A proline, set between two aspartates in a short loop, is the landmark of this site on an ABM domain-containing protein. Lysine-bearing helices lie around it, and the binder is an antibody Fv. Nothing here is measured in an experiment: structures and binding effects alike are computational predictions.

Target: MVVLQIEHKVQNFDSWKKAFENDPIDRKKSGVRSYRIYRPGDDPNYVIIDLEFENLETAQNALSALRNLWTKVEGTVMFNPQIRILDLVETKVY

Starting Fv: VH: QVQLQESGPGLVKPSQTLSLTCSFSGFSVSTIGYRLGWIRQPSGKGLEWLAHISSYDTTKYNPSLKSRLTISKDTSKNQVSLKITSVTAADTAVYFCARELSAQGGFDSWGQGTLVTVSS VL: DIQMTQSTSSLSASVGDRVTITCRASQSIDYFLNWYQQKPGKAVKLLIYWLKKLESGVPSRFSGSGSGTDYTLTISSLQQEDFATYFCQQTDDYPWTFGQGTKLEIK

Here is the predicted structure of the unmutated complex.
């Protein structure tokens, strides 16, 4: 299991969330199995998004599509996206 | 360089089905991050959005015409098609195909348009 | 449906003029406003998207602004090639809708 983690500033969270919900990459069909959106408690104009994929290849394909999209939309509703591809090492529930 | 070319019948009789095809060059209709759409313009009037289709065949239609519209994509031919059933004179317009940025950023490439006249 | 209104259908101006074209939405559309240029015999051209973002290859004399329900396209110094019809469009909520157009003519 692989997580594509994206983080960036937003000018307006509600506008960004609307654009995210419009689903510009068709997330399910692109191989996103689930996602989570976080806002730092001390920075409401910043988002962290985790996109879960089955494998590295599907995550890399989706990232390539996202990077192309970002060249067109950066500077309005989102700024300077930072990306990591993460392997899930451990999950523990108490 | 992305180029779009509409192809249509020119003249259609009332009650028939209007079929339009858009051929793309320099761009794959399977490209993620874009939707492919149809817009029409009656003579001397404004633009009306009709439908779009995503790279994964997710569709949206203008509700005012939804029951009459079908948009489809043929990946092997790199084409997008629109059908409008039960046409009337009100469907006389120039029909444009266009490429849409999926992030609600509008239509960044358009064809030249093709005139369709609905007349007896 | 979100209605887009361009109250001025035709506008006369001279080369070098500063020109503004207005568009009103029936509700706030946030950043989801686009501007197009249409000339006879040519493909429609996207000028500005997401309210203020210039499409690649569009001259910097074009700019977009607005807030609430009122939006403007500004041409800071009109050029001969800018005589055309201009449309606004919202992509805030389906169906996508366009203004009626404003034709910019030589004075």
């Amino acid at each position: 299991m692989v997580v594509l983690q994206i983080e960036h500033k937003v000018q307006n969270f509600d506008s960004w969330k609307k654009a995210f919900e419009n689903d510009p990459i068709d997330r399910k069909k692109s191989g996103v199995r689930s996602y989570r959106i976080y806002r730092p408690g001390d920075d409401p104009n910043y988002v962290i998004i985790d996109l879960e994929f089955e494998n590295l290849e599907t995550a890399q394909n989706a990232l390539s599509a996202l990077r192309n999209l970002w060249t067109k939309v950066e500077g309005t509703v989102m700024f300077n996206p930072q990306i990591r591809i993460l392997d899930l090492v451990e999950t523990k529930v108490y | 360089q992305v180029q779009l070319q509409e192809s249509g019948p020119g003249l259609v009789k009332p009650s028939q089905t209007l079929s339009l095809t858009c051929s793309f060059s320099g761009f794959s209709v399977s490209t993620i991050g874009y939707r492919l759409g149809w817009i029409r313009q009656p003579s001397g009037k404004g633009l009306e959005w009709l439908a779009h289709i995503s790279s994964y065949d997710t569709t949206k239609y203008n509700p005012s015409l939804k029951s009459r519209l079908t948009i489809s994509k043929d990946t092997s031919k790199n084409q997008v098609s629109l059908k409008i059933t039960s046409v009337t004179a009100a469907d006389t317009a120039v029909y444009f195909c266009a490429r849409e940025l999926s992030a609600q950023g509008g239509f960044d490439s358009w064809g030249q348009g093709t005139l369709v006249t609905v007349s007896s | 449906d979100i209605q887009m209104t361009q109250s001025t259908s035709s506008l006369s101006a001279s080369v070098g003029d500063r020109v503004t074209i207005t568009c009103r939405a029936s509700q706030s559309i946030d950043y989801f406003l686009n501007w197009y240029q249409q000339k006879p015999g040519k493909a429609v051209k996207l000028l500005i998207y997401w309210l203020k973002k210039l499409e690649s290859g569009v001259p910097s004399r074009f700019s977009g602004s607005g807030s609430g329900t009122d939006y403007t396209l500004t041409i800071s110094s009109l050029q001969q090639e800018d005589f055309a019809t201009y449309f606004c469009q919202q992509t805030d909520d389906y169906p996508w809708t366009f203004g009626q157009g404003t034709k910019l003519e030589i004075k």

Binder residues carry HC or LC for heavy or light chain, and unprefixed residues belong to the target. Numbering is sequential along each chain and follows no antibody scheme.

In the starting model, CDR-H1 and CDR-H2 face the stretch from N22 to S30, while CDR-H3 spans P24 and K72. The LC covers Q11 to A19 and K72 to V77. Each variant is made from the current lead and compared with it, beginning with this Fv.

## Variant 1: HC 108

HC D108→S ranks far worse than the start. The CDR-H3 aspartate forms a salt bridge with K72, which a neutral serine cannot replace. The variant has no reliable modelled pose, so loss of that charge pairing is a plausible cause but remains an inference.

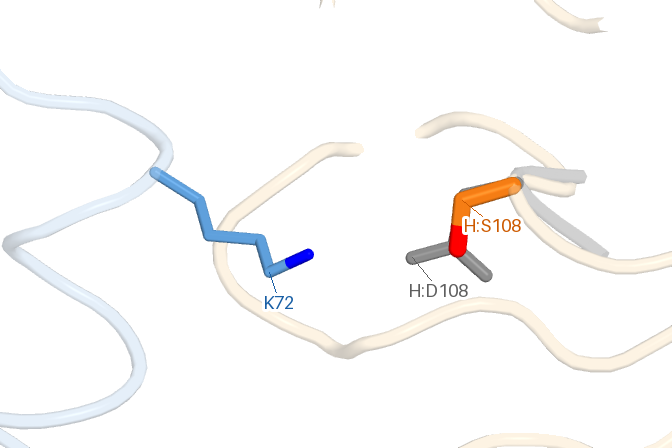
HC D108→S laid onto the earlier pose beside K72, with the old side chain gray, the new one orange and target residues blue. Each close-up shows one of several predicted models, with close polar atoms joined by dashes; only those that persist from model to model count as bonds in the text.

## Variant 2: LC 94

LC Y94→N is expected to hurt binding. This CDR-L3 tyrosine only grazes N22, yet with asparagine the complex cannot be modelled confidently. So faint a contact does not explain the result, and the tyrosine stays.

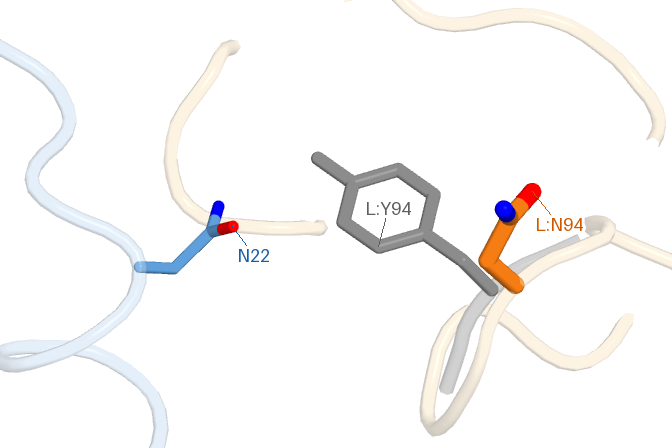
LC Y94→N beside target N22.

## Variant 3: LC 92

LC D92→Y is superior by the score and becomes the current lead. The CDR-L3 aspartate lies against K18 and forms a salt bridge with it. Tyrosine gives up the charge pair but keeps the packing and adds a hydrogen bond through its backbone. Its ring may suit the long hydrocarbon stem of the lysine.

Other shifts may contribute. HC A103 now meets P24 and L69, LC K53 meets T76, and HC R99 no longer sits near the like charge of K72, although N22 loses contacts from HC R35 and HC Q104.

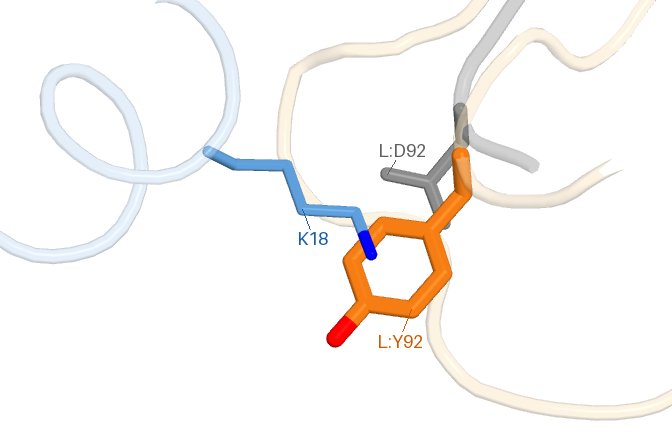
LC D92→Y beside target K18.

## Variant 4: HC 32 and HC 56

Together, HC I32→L and HC Y56→N rank worse. In CDR-H1, leucine keeps I25 but loses A65. In CDR-H2, asparagine hydrogen-bonds to D26 but lacks the tyrosine's reach to K29 and S30. Nearby hydrogen bonds from HC S54 and HC T58 also disappear, while HC G33 gains one to P24. Thinner coverage may be the cost, but neither mutation can be blamed alone.

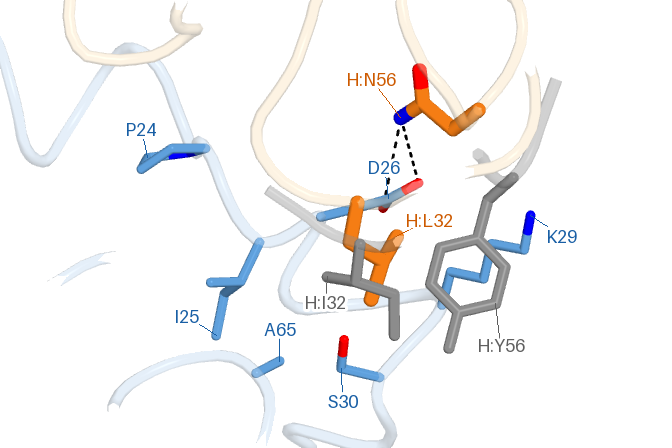
HC I32→L and HC Y56→N with target P24, I25, D26, K29, S30 and A65.

## Variant 5: HC 102

By the score, HC S102→K is far inferior to the current lead. The CDR-H3 serine rests against P24 and bonds to N22 through its backbone. No dependable pose emerges for lysine. Perhaps this version of the loop cannot accommodate a long, positive side chain near a lysine-rich surface.

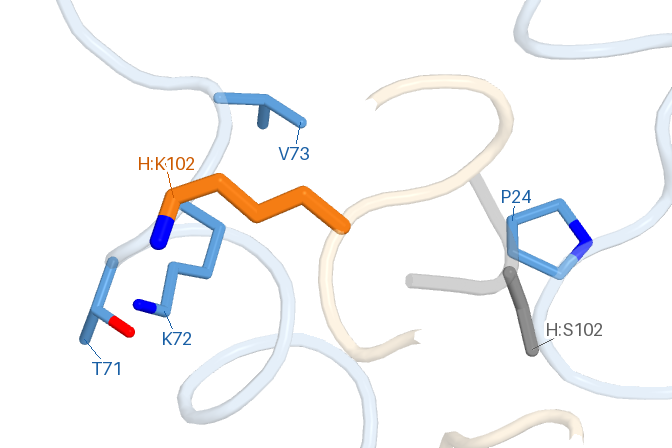
HC S102→K laid onto the earlier pose, with target P24, T71, K72 and V73.

## Variant 6: HC 54 and LC 53

Combining HC S54→G with LC K53→V is expected to hurt greatly. Glycine removes the CDR-H2 hydroxyl that bonds to D26, and valine shortens the CDR-L2 side chain that lies against T76. Either change could matter, but the variant's placement is uncertain and their effects cannot be separated.

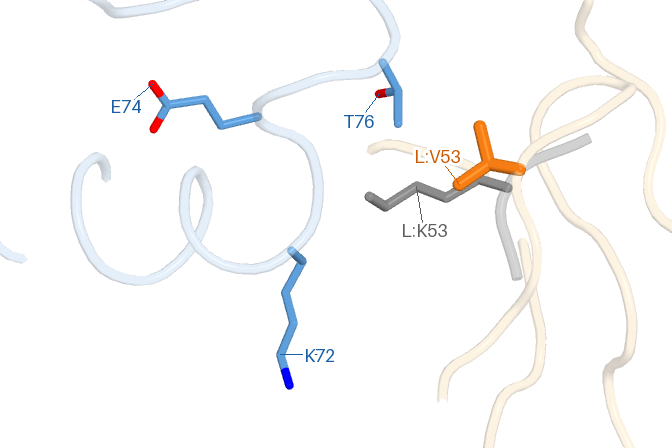
LC K53→V with target K72, E74 and T76.

## Variant 7: HC 58 and HC 103

HC T58→H with HC A103→V ranks about level with the current lead, and neither is kept. Histidine trades the threonine's hydrogen bond to K29 for packing against D26. Valine extends the CDR-H3 contact with P24 and L69 to V73. Meanwhile HC Y56 and LC K53 lose contacts, so gains and losses may cancel.

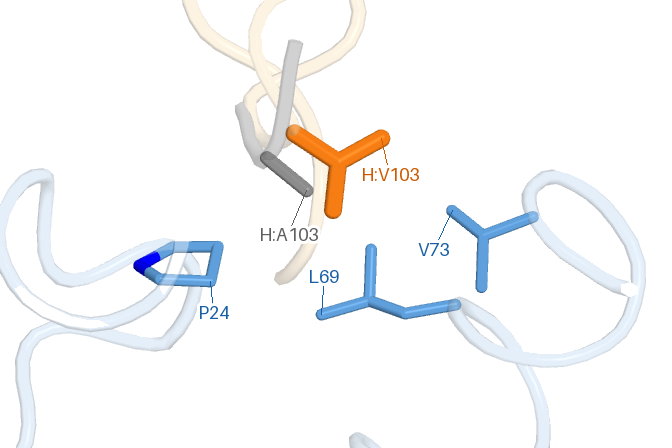
HC A103→V with target P24, L69 and V73.

## Variant 8: HC 56

HC Y56→S leaves the ranking essentially unchanged, and the current lead stands. The ring's packing across D26, K29 and S30 gives way to a serine hydrogen bond with D26. Neighbouring HC S55 picks up bonds to D26 and K29 as HC S54 and HC T58 lose theirs. CDR-H2 seems able to satisfy this polar patch in more than one way.

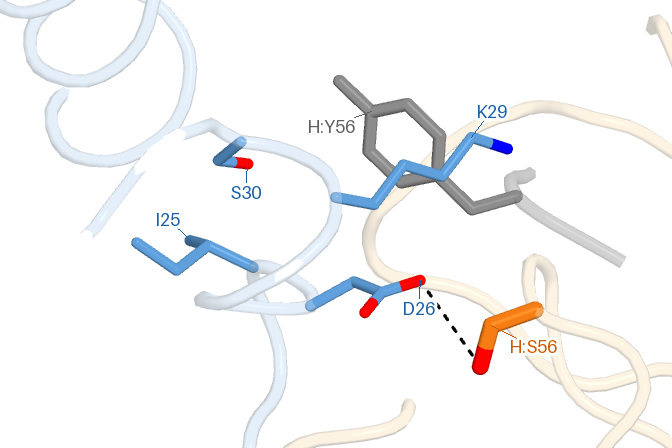
HC Y56→S with target I25, D26, K29 and S30.

## Variant 9: HC 101 and HC 105

The pair HC L101→D and HC G105→M ranks far better, and both are carried forward. Where leucine simply lies against K72, aspartate forms a salt bridge. Methionine reaches N22 from a CDR-H3 position where glycine makes no lasting contact.

The pose shifts as well: HC A103 and HC Q104 close onto K72 and HC R35 regains a bond to N22, while HC I32 leaves I25 and A65 and HC S54 releases D26. Charge matching and added packing are both plausible contributors, and neither mutation is tested alone.

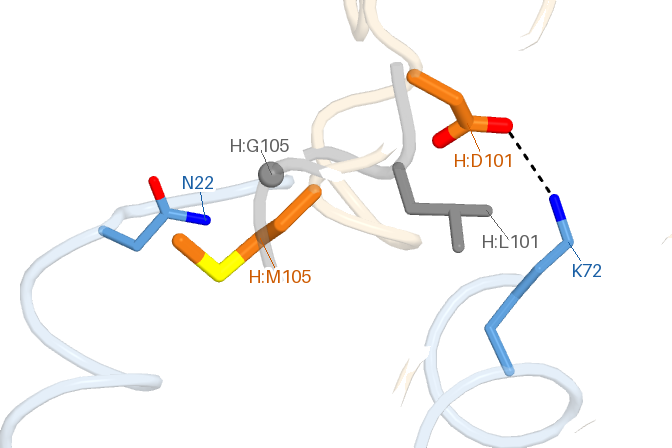
HC L101→D and HC G105→M with target N22 and K72.

## Variant 10: LC 32

LC F32→S is expected to hurt binding severely. The CDR-L1 phenylalanine spans S15, K18 and A19 on a helix and V77 on a loop. Serine holds none of them steadily, and adjacent LC Y31 also loses V77. A small polar group apparently cannot fill the space between these target segments, even with LC Y92 now touching S15.

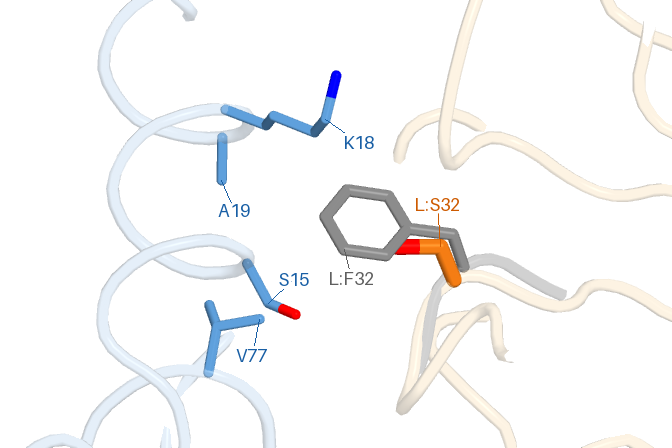
LC F32→S with target S15, K18, A19 and V77.

## Variant 11: HC 32

HC I32→V makes no real difference by the score and is not retained. In the current lead the isoleucine touches K29, whereas the shorter valine has no consistent target contact. That CDR-H1 contact appears to contribute little in this pose.

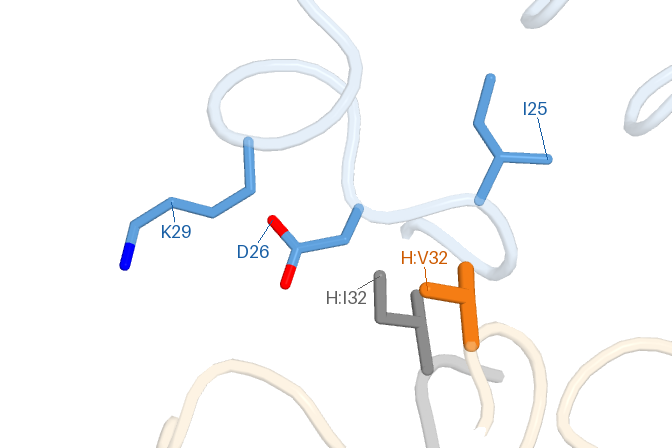
HC I32→V with target I25, D26 and K29.

## Variant 12: LC 32

With LC F32→L, the design ranks worse. Leucine only brushes S15 and V77 and loses K18 and A19. New contacts from HC R35, LC W50 and LC Y94 evidently do not compensate. Hydrophobic character alone seems insufficient here, and the ring's breadth and flat shape probably matter.

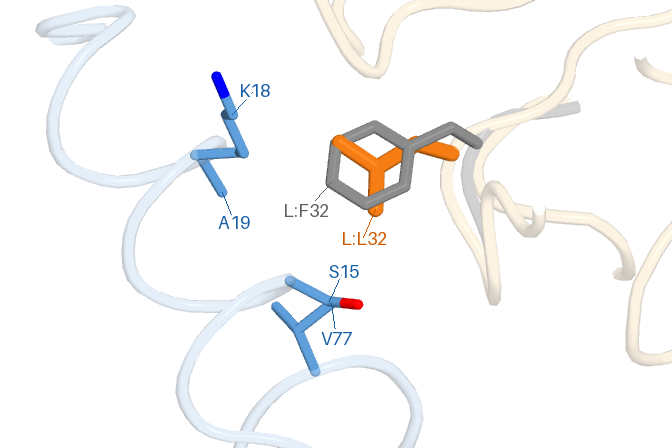
LC F32→L with target S15, K18, A19 and V77.

## Variant 13: HC 102

HC S102→K, made on the current lead, ranks better and is kept. Lysine preserves the backbone bond to N22 and the packing against P24. It exchanges serine's bond to the P24 backbone for bonds to the backbones of N22 and D23, and forms a salt bridge with D26. HC Y56 also gains bonds to the backbones of D26 and K28.

The same mutation ranks far worse in variant 5, whose background lacks only HC D101 and HC M105. Their shifted pose, or the added negative charge next door, may be what lets the lysine fit.

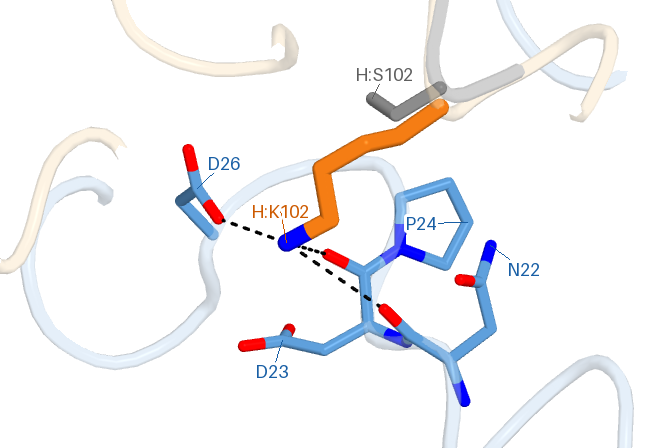
HC S102→K with target N22, D23, P24 and D26.

## Variant 14: HC 102

HC K102→Q is inferior by the score. Glutamine retains the contacts with N22 and P24 but loses the D23 backbone bond and the D26 salt bridge. HC G33 and HC S55 also let go of D26, though HC Y56 gains a bond to it. Since glutamine is also long and polar, the comparison suggests that the positive charge matters.

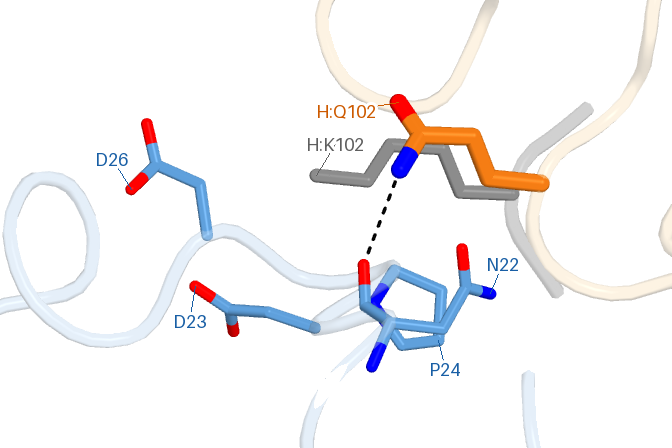
HC K102→Q with target N22, D23, P24 and D26.

## Variant 15: HC 56 and LC 32

HC Y56→G together with LC F32→V ranks far worse. The tyrosine in the current lead hydrogen-bonds along the target backbone from D26 to K29, while glycine scarcely reaches K29. Valine loses the phenylalanine's hold on S15, K18 and V77. The other mutations at LC 32 suggest that valine bears some of the cost, but the shares are unknown.

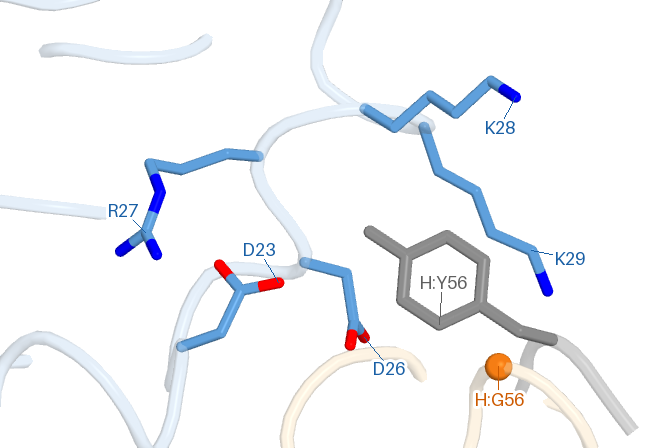
HC Y56→G with target D23, D26, R27, K28 and K29.

## Variant 16: LC 32 and LC 92

Pairing LC F32→V with LC Y92→T is expected to hurt substantially. Both rings lie against K18 in the current lead, and neither short, branched replacement keeps a stable target contact. HC R35 also loses its bond to the N22 backbone. The penalty probably reflects stripping the aromatic cover from around K18, though neither mutation is isolated.

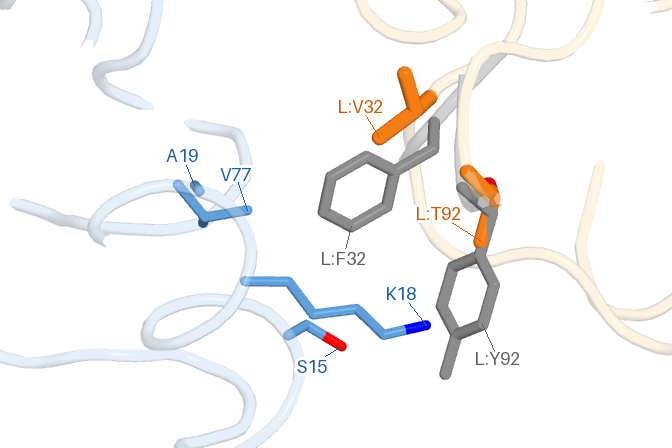
LC F32→V and LC Y92→T with target S15, K18, A19 and V77.

## Variant 17: HC 102

HC K102→Y comes out far inferior by the score. Tyrosine still rests against P24 but makes none of lysine's polar contacts with N22, D23 or D26. Supporting bonds from HC G33, HC R35 and HC S55 vanish too, and new LC contacts do not make up for them. A bulky neutral ring seems poorly matched to backbone carbonyls and a carboxylate.

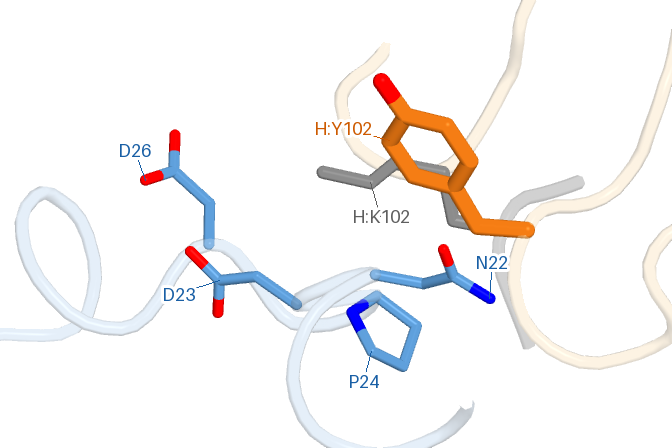
HC K102→Y with target N22, D23, P24 and D26.

## The resulting design

The best design overall is variant 13, which carries LC D92→Y, HC L101→D, HC G105→M and HC S102→K. It ranks far better than the start, and its interface is modelled with confidence.

Final Fv: VH: QVQLQESGPGLVKPSQTLSLTCSFSGFSVSTIGYRLGWIRQPSGKGLEWLAHISSYDTTKYNPSLKSRLTISKDTSKNQVSLKITSVTAADTAVYFCAREDKAQMGFDSWGQGTLVTVSS VL: DIQMTQSTSSLSASVGDRVTITCRASQSIDYFLNWYQQKPGKAVKLLIYWLKKLESGVPSRFSGSGSGTDYTLTISSLQQEDFATYFCQQTYDYPWTFGQGTKLEIK

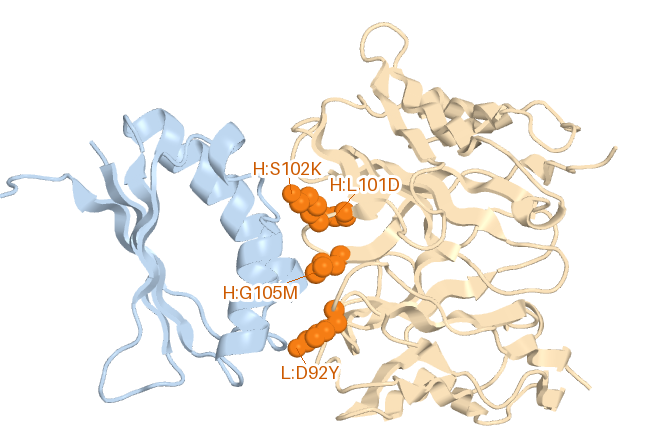
The whole final complex, with the target pale blue, the binder pale orange and side chains that differ from the start as orange spheres.

## What this target wants

The predictions favor a CDR-H3 that answers charge with opposite charge. Toward K72 that means acidic residues: HC D108 pairs with it in the starting model, and HC D101 does so in the final one. The latter arrives together with HC M105, which lies against N22, so the two are best kept as a pair. With them in place, HC 102 favors lysine, which reaches D26 and the backbone just before P24. Serine and glutamine rank below it, and tyrosine far below.

On the LC, the predictions favor aromatic rings around K18: phenylalanine at LC 32, bridging to S15 and V77, and tyrosine at LC 92, which outranks even a salt-bridging aspartate. There appears to be more freedom in CDR-H1 and CDR-H2, where valine at HC 32 and serine at HC 56 are each neutral in the backgrounds tested.

The changes to avoid, by these predictions, are shrinking LC F32, removing the charge of HC D108 or HC K102, and introducing that lysine without its accompanying CDR-H3 mutations. A faint contact is also no guarantee that a residue is dispensable, as LC Y94 shows.